# How a Nanobody Engages a Tol-Pal-Associated Thioesterase: A Study in Single and Paired Changes

The target is the Tol-pal system-associated acyl-CoA thioesterase from Pseudomonadota; the sequence shown may be one domain of it.

Target sequence: MPAHQFPVRVYYEDTDHGGVVYHANYLKFMERARTEFMRSRGVELDQCEAQFDVIFAVTTAHVHFIKPARFNELLTVHTSIKKCAGARIYFEQRISRQHADEPPCELIHADITVASISRHGAVRRIPQQLQQCLTT

The binder is a nanobody, numbered sequentially along its chain.

Starting binder sequence: EVQLVESGGGLVQPGGSLRLSCAASGFTGTLESMAWFRQAPGKEREFVAESVSSIAFIYGASVVGRFTMSRDDSKNTVYLQMNSLRAEDTAVYYCAARIRDRSGIRYRYWGQGTLVTVSS

Predicted complex (target, then binder):
Amino acid sequence: MPAHQFPVRVYYEDTDHGGVVYHANYLKFMERARTEFMRSRGVELDQCEAQFDVIFAVTTAHVHFIKPARFNELLTVHTSIKKCAGARIYFEQRISRQHADEPPCELIHADITVASISRHGAVRRIPQQLQQCLTT
Amino acid sequence: EVQLVESGGGLVQPGGSLRLSCAASGFTGTLESMAWFRQAPGKEREFVAESVSSIAFIYGASVVGRFTMSRDDSKNTVYLQMNSLRAEDTAVYYCAARIRDRSGIRYRYWGQGTLVTVSS
């Protein structure tokens, strides 16, 4: 399946004194992109909590930093699912930027694992309705 | 007084392994992240790895697949497992911490560094 794309503009609030995006903020960009990926598949996270007592929590994030993003760059977060099994979703996410007259440049590659849990932290299997949305 | 104490540096042959550790102490407020940087003679300091939480780790492209960071929150300690070492990994390795004080102001603290030499 083609990767979902989510645009992010880098603002000063995202950067350190050198105009370079702070490492933790890449995780925030990727979190927004995962939320929109889920939405594009018909999965509204607030409704998952209300209807199934399911929230998705990141359990691991391993991020390969290739090049920095800087103030005012337009980034694209690419999101896809590598595997959806049991109580876990395994995401692959990449962040790229486009410079005028140049090929897109990859900045970040990340492997992100989320777990399906109750609001009280108990592991929940991913409901079959949600699995069908994410895998079709 | 904030202290970052690195250990585990040394001399190793190419292809070998070392494990560095860094313990943070003496801080008040919130320890937001810990990181490893390195500086080879005559070069600028280079980002190596960062733990931005107990589950989120960021690696520089030059070390991806060879270095693995981990942390022990009960000891405020991070580790850097360095495998498949190469001559270009020779550097002083510095631990860094980002700490937000009780007023919400963020500071970066640095350790003294530990030397890693990769040589035949």

The nanobody addresses a target surface built from a helical patch (His23, Ala24, Tyr26, Leu27) and a neighboring strand (Val58 to Phe65), with Tyr22, Ile66 and Ile108 at its margins. Binder CDR2 runs along that strand. The backbones of Ile55, Phe57 and Tyr59 hydrogen-bond to it, while the side chain of Ile58 rests on target His23 and Val63. Glu50 hydrogen-bonds to His23. In CDR3, Arg98 forms a salt bridge with target Asp16 and also contacts Tyr22.

All structures and binding effects described here are computed, not measured. Each mutant is compared with the parent sequence, meaning the best design reached so far.

## 1. Isoleucine 55 to proline

Ile55 lies in binder CDR2. Its side chain covers target Val58 and Thr59, and its backbone hydrogen-bonds to that of target Ala61. The change replaces a flexible hydrophobic chain with a closed ring.

On the matter of isoleucine 55 to proline, predicted binding suffers greatly, and the parent sequence stands. The model finds no reliable placement for the mutant. A likely reason is that proline lacks a backbone N–H and stiffens the chain, which suits a strand-pairing position poorly.

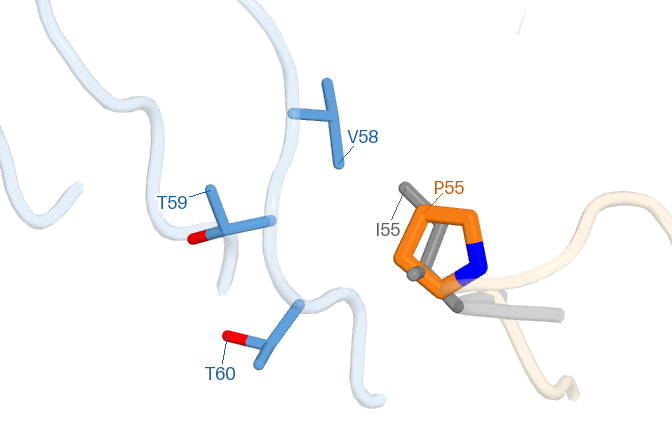
Isoleucine 55 to proline near target Val58, Thr59 and Thr60, with the old side chain in gray, the new one in orange and the target residues in blue. In every panel, a dashed line is a polar contact in that particular model; the text follows the consensus of the predictions, so the two can differ.

## 2. Phenylalanine 57 to leucine, with tyrosine 59 to valine

Both residues sit in CDR2 and pair with the target strand through their backbones: Phe57 with Ala61 and Val63, Tyr59 with Val63 and Phe65. Both changes exchange an aromatic side chain for a smaller aliphatic one.

Relative to the parent sequence, the double mutant is predicted to be a better binder of the target, and it becomes the new parent. All the backbone hydrogen bonds at 57 and 59 persist. Nearby, binder Phe37 now meets His23, and Val52 and Ala56 reach Leu27, while Glu50 loses its hydrogen bond to His23. The gain may come from this added hydrophobic contact, but the two changes cannot be separated.

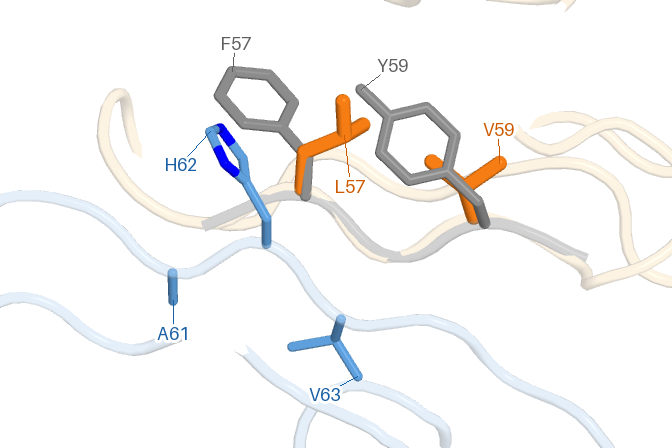
Phenylalanine 57 to leucine and tyrosine 59 to valine, beside target Ala61, His62 and Val63.

## 3. Isoleucine 58 to tyrosine, with valine 59 to aspartate

Ile58 packs against target His23 and Val63. Its neighbor Val59 contributes backbone hydrogen bonds to Val63 and Phe65. The mutant puts a larger, polar-tipped aromatic at 58 and a negative charge at 59.

The double mutant should bind the target far less avidly than the parent sequence, according to the prediction, so it is set aside. Its pose is too uncertain to read contacts from. Aspartate's charge is plausibly unwelcome beside a largely hydrophobic strand, though tyrosine may share the blame.

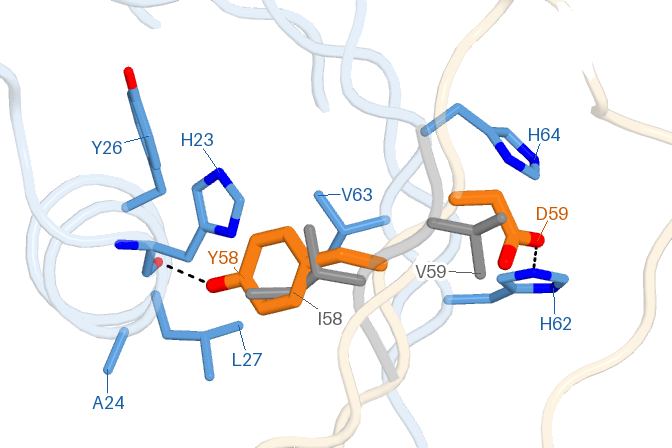
Isoleucine 58 to tyrosine and valine 59 to aspartate, with target His23, Ala24, Tyr26, Leu27, His62, Val63 and His64.

## 4. Leucine 57 to lysine

Leu57 holds target Ala61 and Val63 through its backbone. Lysine could in principle keep those bonds, since the change affects only the side chain, which becomes long and positively charged.

Our calculations indicate that leucine 57 to lysine strongly disfavors complex formation with the target. The parent sequence is retained. No dependable arrangement of the mutant emerges, so the fate of the backbone bonds is unknown; the cost of burying a charge is one possible explanation.

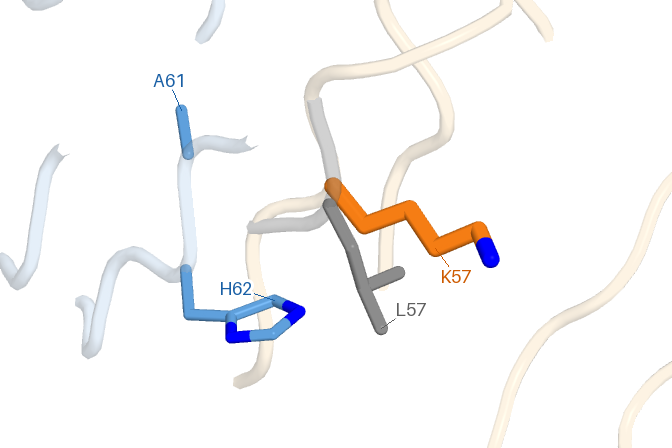
Leucine 57 to lysine, laid onto the parent pose, with target Ala61 and His62.

## 5. Isoleucine 58 to phenylalanine

Position 58 is revisited alone. Ile58 touches target His23 and Val63, and the change gives it a broader, flat aromatic ring without adding polarity.

If the binder takes on phenylalanine at 58, its engagement with the target will likely be enhanced, and this mutant becomes the parent. In the model, Phe58 keeps both old contacts and adds Tyr26 and Leu27. Glu50 shifts its hydrogen bond from Tyr22 to His23, while Ser33 loses one to Tyr22 and Phe37 leaves His23. The larger hydrophobic surface of the ring probably outweighs these losses.

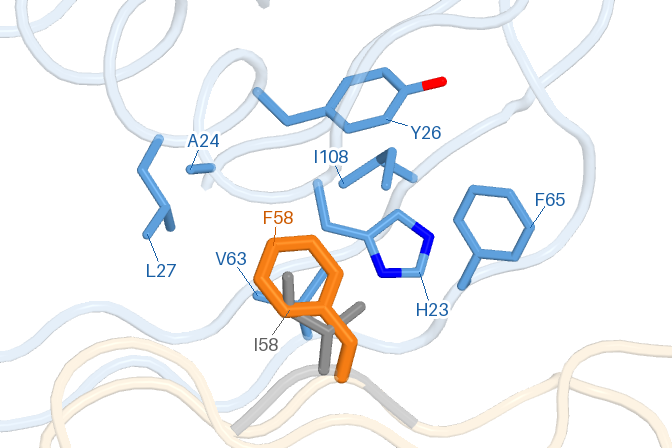
Isoleucine 58 to phenylalanine among target His23, Ala24, Tyr26, Leu27, Val63, Phe65 and Ile108.

## 6. Phenylalanine 58 to alanine

Phe58 now spans target His23, Tyr26, Leu27 and Val63. Alanine stays nonpolar but removes nearly the whole side chain.

On the matter of phenylalanine 58 to alanine, predicted binding is severely weakened, and the parent sequence is unchanged. The mutant's pose cannot be trusted in detail. Alanine is simply too small to cover the same surface, which probably accounts for the loss.

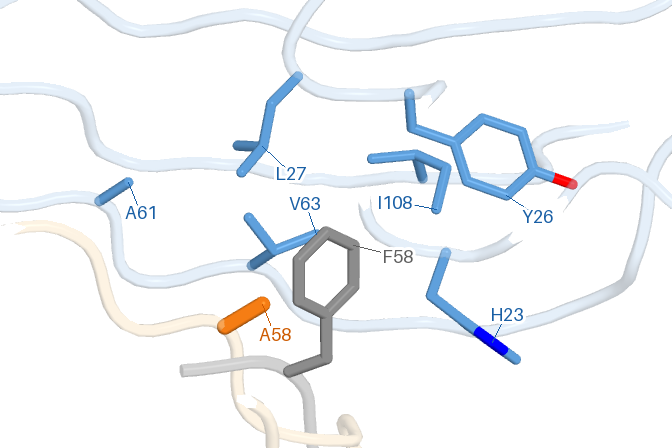
Phenylalanine 58 to alanine, with target His23, Tyr26, Leu27, Ala61, Val63 and Ile108.

## 7. Isoleucine 55 to proline, with phenylalanine 58 to valine

Proline returns at 55, where isoleucine contacts target Val58 and Thr59 and pairs with Ala61. At the same time, Phe58, with its contacts to His23, Tyr26, Leu27 and Val63, is trimmed to a branched aliphatic residue.

Relative to the parent sequence, this mutant is predicted to be a much poorer binder of the target, and it is not carried forward. Its placement remains unresolved. Proline 55 also fails alone in the starting sequence, so the result says little about valine 58 by itself.

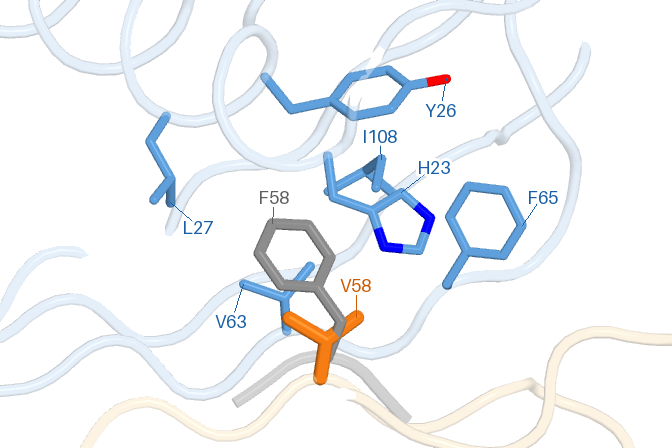
Phenylalanine 58 to valine, laid onto the parent pose, with target His23, Tyr26, Leu27, Val63, Phe65 and Ile108.

## 8. Alanine 56 to valine, with valine 59 to serine

Ala56 makes a small contact with target Leu27, and Val59 pairs through its backbone with Val63 and Phe65. The mutant adds bulk at 56 and exchanges a hydrophobic side chain for a small polar one at 59.

By prediction, the double mutant should bind the target far less avidly than the parent sequence, which remains in place. The model gives no firm account of the new contacts. Serine's loss of hydrophobic surface may contribute, but nothing here isolates it from the change at 56.

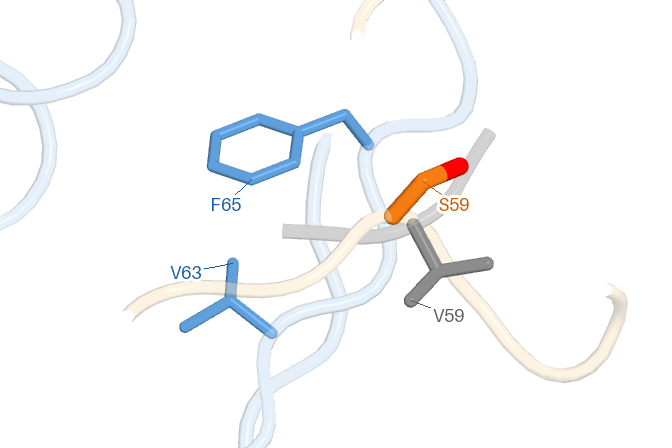
Valine 59 to serine beside target Val63 and Phe65.

## 9. Leucine 57 to phenylalanine, with arginine 98 to leucine

The first change restores the original aromatic at 57, where the backbone pairs with target Ala61 and Val63. The second, in CDR3, replaces a positively charged side chain lying against Tyr22 with a neutral hydrophobic one.

Our calculations indicate that the pair of changes favors complex formation with the target, and the mutant becomes the parent. Phe57 keeps its backbone bonds and adds contact with His62; Leu98 still covers Tyr22. Val52 also meets His23, Phe58 reaches Ile108 and Arg106 joins at Tyr22, while Ala56 withdraws from Leu27. Greater hydrophobic contact is a reasonable explanation, with credit undivided.

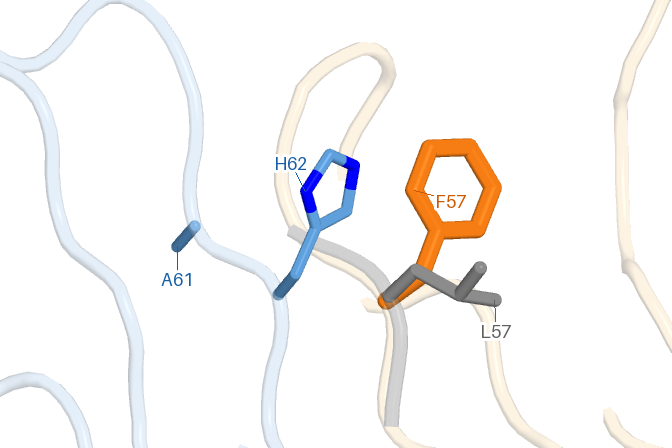
Leucine 57 to phenylalanine beside target Ala61 and His62.

## 10. Phenylalanine 57 to leucine, with phenylalanine 58 to isoleucine

Both adjacent aromatics become aliphatic. Phe57 pairs with target Ala61 and Val63 and lies on His62; Phe58 covers His23, Tyr26, Leu27, Val63 and Ile108. Leu98 stays in place.

If the binder takes on both changes, its engagement with the target will likely be badly impaired, so the parent sequence is kept. The mutant yields no settled pose. Loss of aromatic surface, especially at 58, is the probable cause, although the changes are not tested separately here.

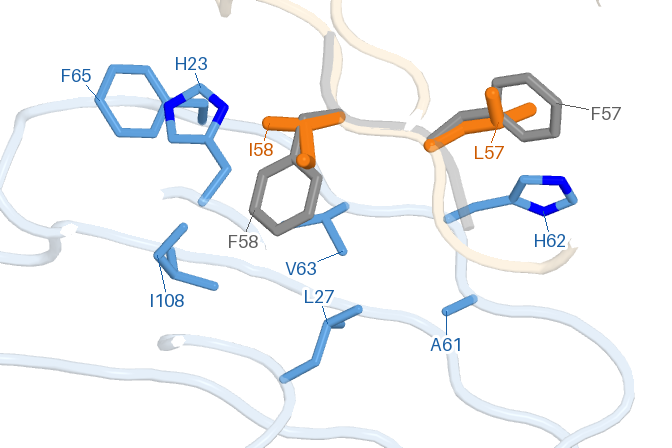
Phenylalanine 57 to leucine and phenylalanine 58 to isoleucine, laid onto the parent pose, with target His23, Leu27, Ala61, His62, Val63, Phe65 and Ile108.

## 11. Phenylalanine 58 to methionine

Methionine is long and hydrophobic but flexible, and it lacks the ring with which Phe58 touches target His23, Tyr26, Leu27, Val63 and Ile108.

On the matter of phenylalanine 58 to methionine, predicted binding suffers heavily, and the parent sequence persists. Here the contacts are visible: Met58 keeps His23, Tyr26 and Val63 and gains Phe65, but gives up Leu27 and Ile108. Val52 picks up Leu27, and binder Ala61 loses Ile66. A flexible chain probably fills this site less well than a rigid ring.

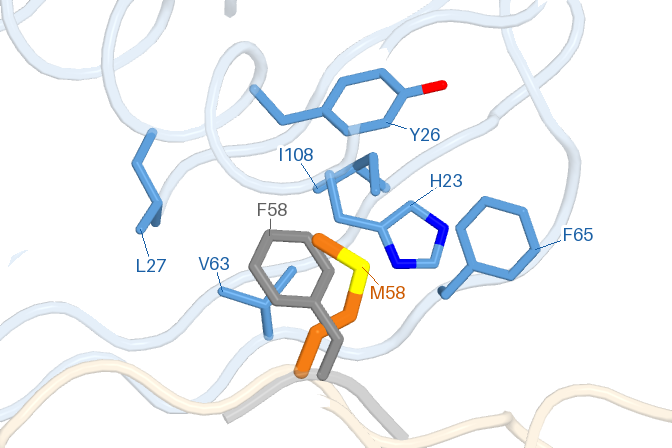
Phenylalanine 58 to methionine, with target His23, Tyr26, Leu27, Val63, Phe65 and Ile108.

## 12. Glutamate 50 to arginine

Glu50, at the start of CDR2, both hydrogen-bonds to and packs against target His23. The change reverses its charge and lengthens the side chain.

Relative to the parent sequence, the arginine mutant is predicted to be a far poorer binder of the target, and it is rejected. Its contacts cannot be assigned with confidence. Histidine can itself carry positive charge, so arginine is probably a less suitable neighbor than glutamate.

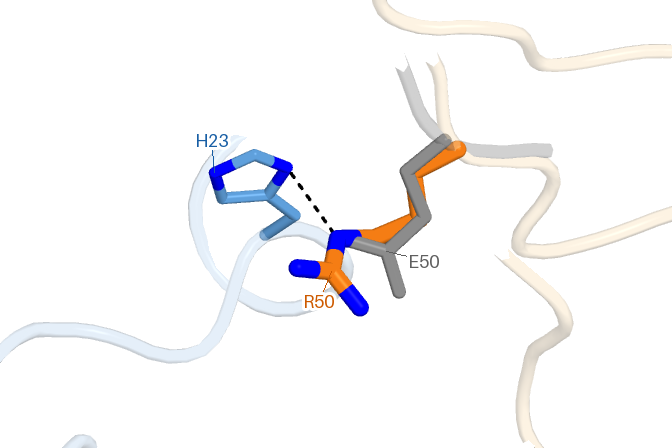
Glutamate 50 to arginine beside target His23.

## 13. Phenylalanine 57 to valine, with leucine 98 to valine

Phe57 pairs with target Ala61 and Val63 and packs on His62, while Leu98 covers Tyr22. Both become smaller but stay hydrophobic.

The double mutant should bind the target about as the parent sequence does, by prediction, and the parent is kept. Val57 retains the backbone bonds without the His62 contact, and Val98 still meets Tyr22. Glu32 gains Ala24, and Val52 and Ala56 gain Leu27, while Val52 leaves His23 and Phe58 leaves Ile108. These exchanges may roughly cancel.

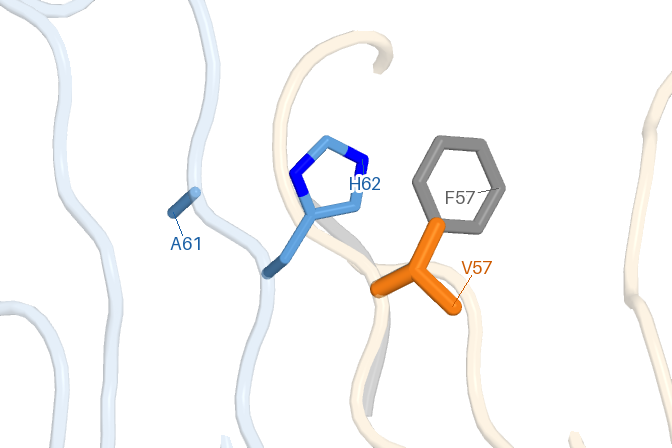
Phenylalanine 57 to valine beside target Ala61 and His62.

## 14. Alanine 56 to phenylalanine, with valine 59 to isoleucine

Ala56 only grazes target Leu27 and Ala61; Val59 pairs through its backbone with Val63 and Phe65. Both side chains grow, and both remain hydrophobic.

Our calculations indicate that this double change strongly disfavors complex formation with the target, leaving the parent sequence in place. Yet Phe56 covers Leu27, Val58 and Ala61, and Ile59 keeps its backbone bonds and adds His64. Val52 gains Leu27, but Phe57 loses its backbone bond to Ala61. That loss may matter, though the contacts do not fully explain so large a drop.

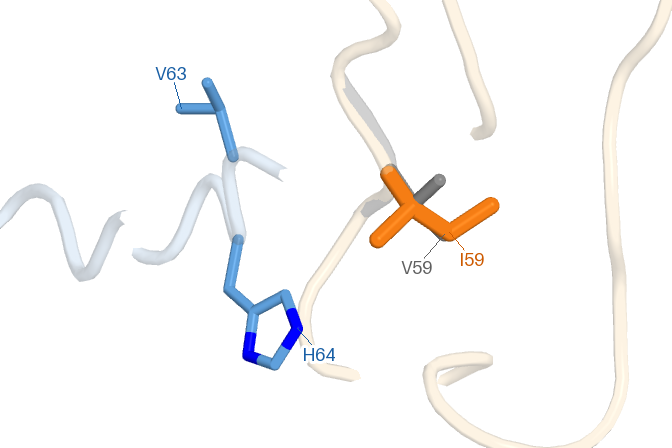
Valine 59 to isoleucine beside target Val63 and His64.

## 15. Alanine 56 to tyrosine, with phenylalanine 58 to arginine

Ala56 again gives way to a large aromatic, and Phe58, which covers target His23, Tyr26, Leu27, Val63 and Ile108, becomes a long, positively charged residue.

If the binder takes on these changes, its predicted engagement with the target will likely be severely impaired, and the parent sequence holds. No credible pose is available. Placing a charge where a hydrophobic ring sat is a likely contributor, but tyrosine 56 cannot be excluded.

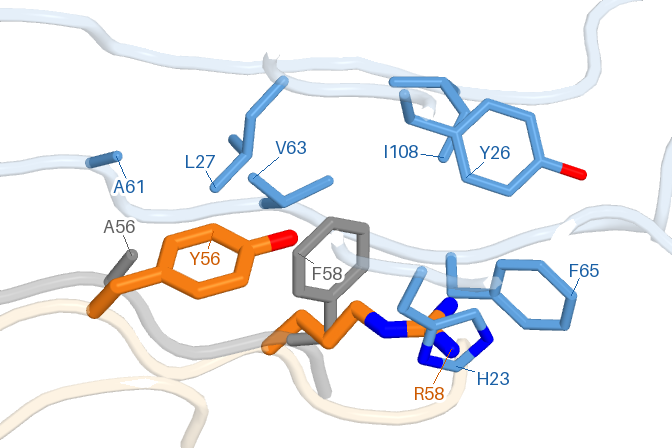
Alanine 56 to tyrosine and phenylalanine 58 to arginine, laid onto the parent pose, with target His23, Tyr26, Leu27, Ala61, Val63, Phe65 and Ile108.

## The resulting binder

The best design overall is the mutant from section 9. It differs from the starting binder by valine at 59, phenylalanine at 58 and leucine at 98, and its predicted binding is far better.

Final binder sequence: EVQLVESGGGLVQPGGSLRLSCAASGFTGTLESMAWFRQAPGKEREFVAESVSSIAFFVGASVVGRFTMSRDDSKNTVYLQMNSLRAEDTAVYYCAALIRDRSGIRYRYWGQGTLVTVSS

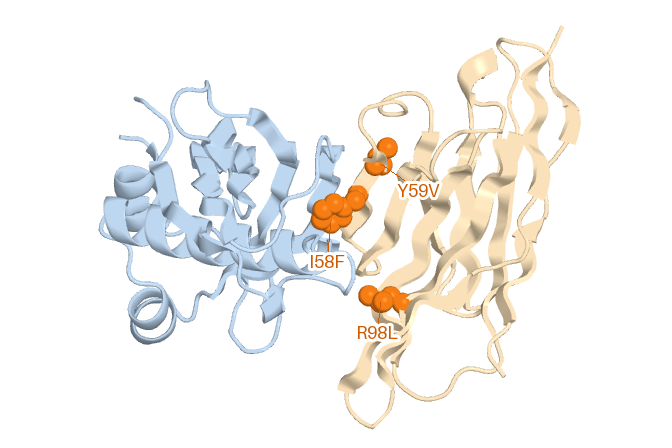
The whole final complex, with the target in pale blue, the binder in pale orange and the side chains that differ from the start as orange spheres.

## What this target wants from a binder

The predictions favor a hydrophobic CDR2 strand laid along target residues Val58 to Phe65, anchored by an aromatic ring at position 58. Phenylalanine there spans His23, Tyr26, Leu27, Val63 and Ile108. Alanine and methionine each fare much worse alone; valine, isoleucine and arginine fail only in company with other changes, so their individual costs are less certain.

Position 57 needs its backbone pairing and tolerates phenylalanine, leucine or valine in suitable contexts, but not lysine. At 59, valine belongs to the best design, while aspartate, serine and isoleucine appear only in failed pairs. Position 55 favors isoleucine over proline, which could disturb strand pairing. Position 56 is safest as alanine, though its larger replacements are never tested alone.

Glutamate at 50 suits His23, and reversing its charge is predicted to be costly. At 98, a neutral hydrophobic side chain against Tyr22 is compatible with the best predictions: leucine arrives with a gain and valine with no clear change, each alongside a change at 57. Overall, the predictions advise preserving the backbone pairing, filling the site at 58 with a ring, and keeping charge away from 57 and probably from 58 and 59.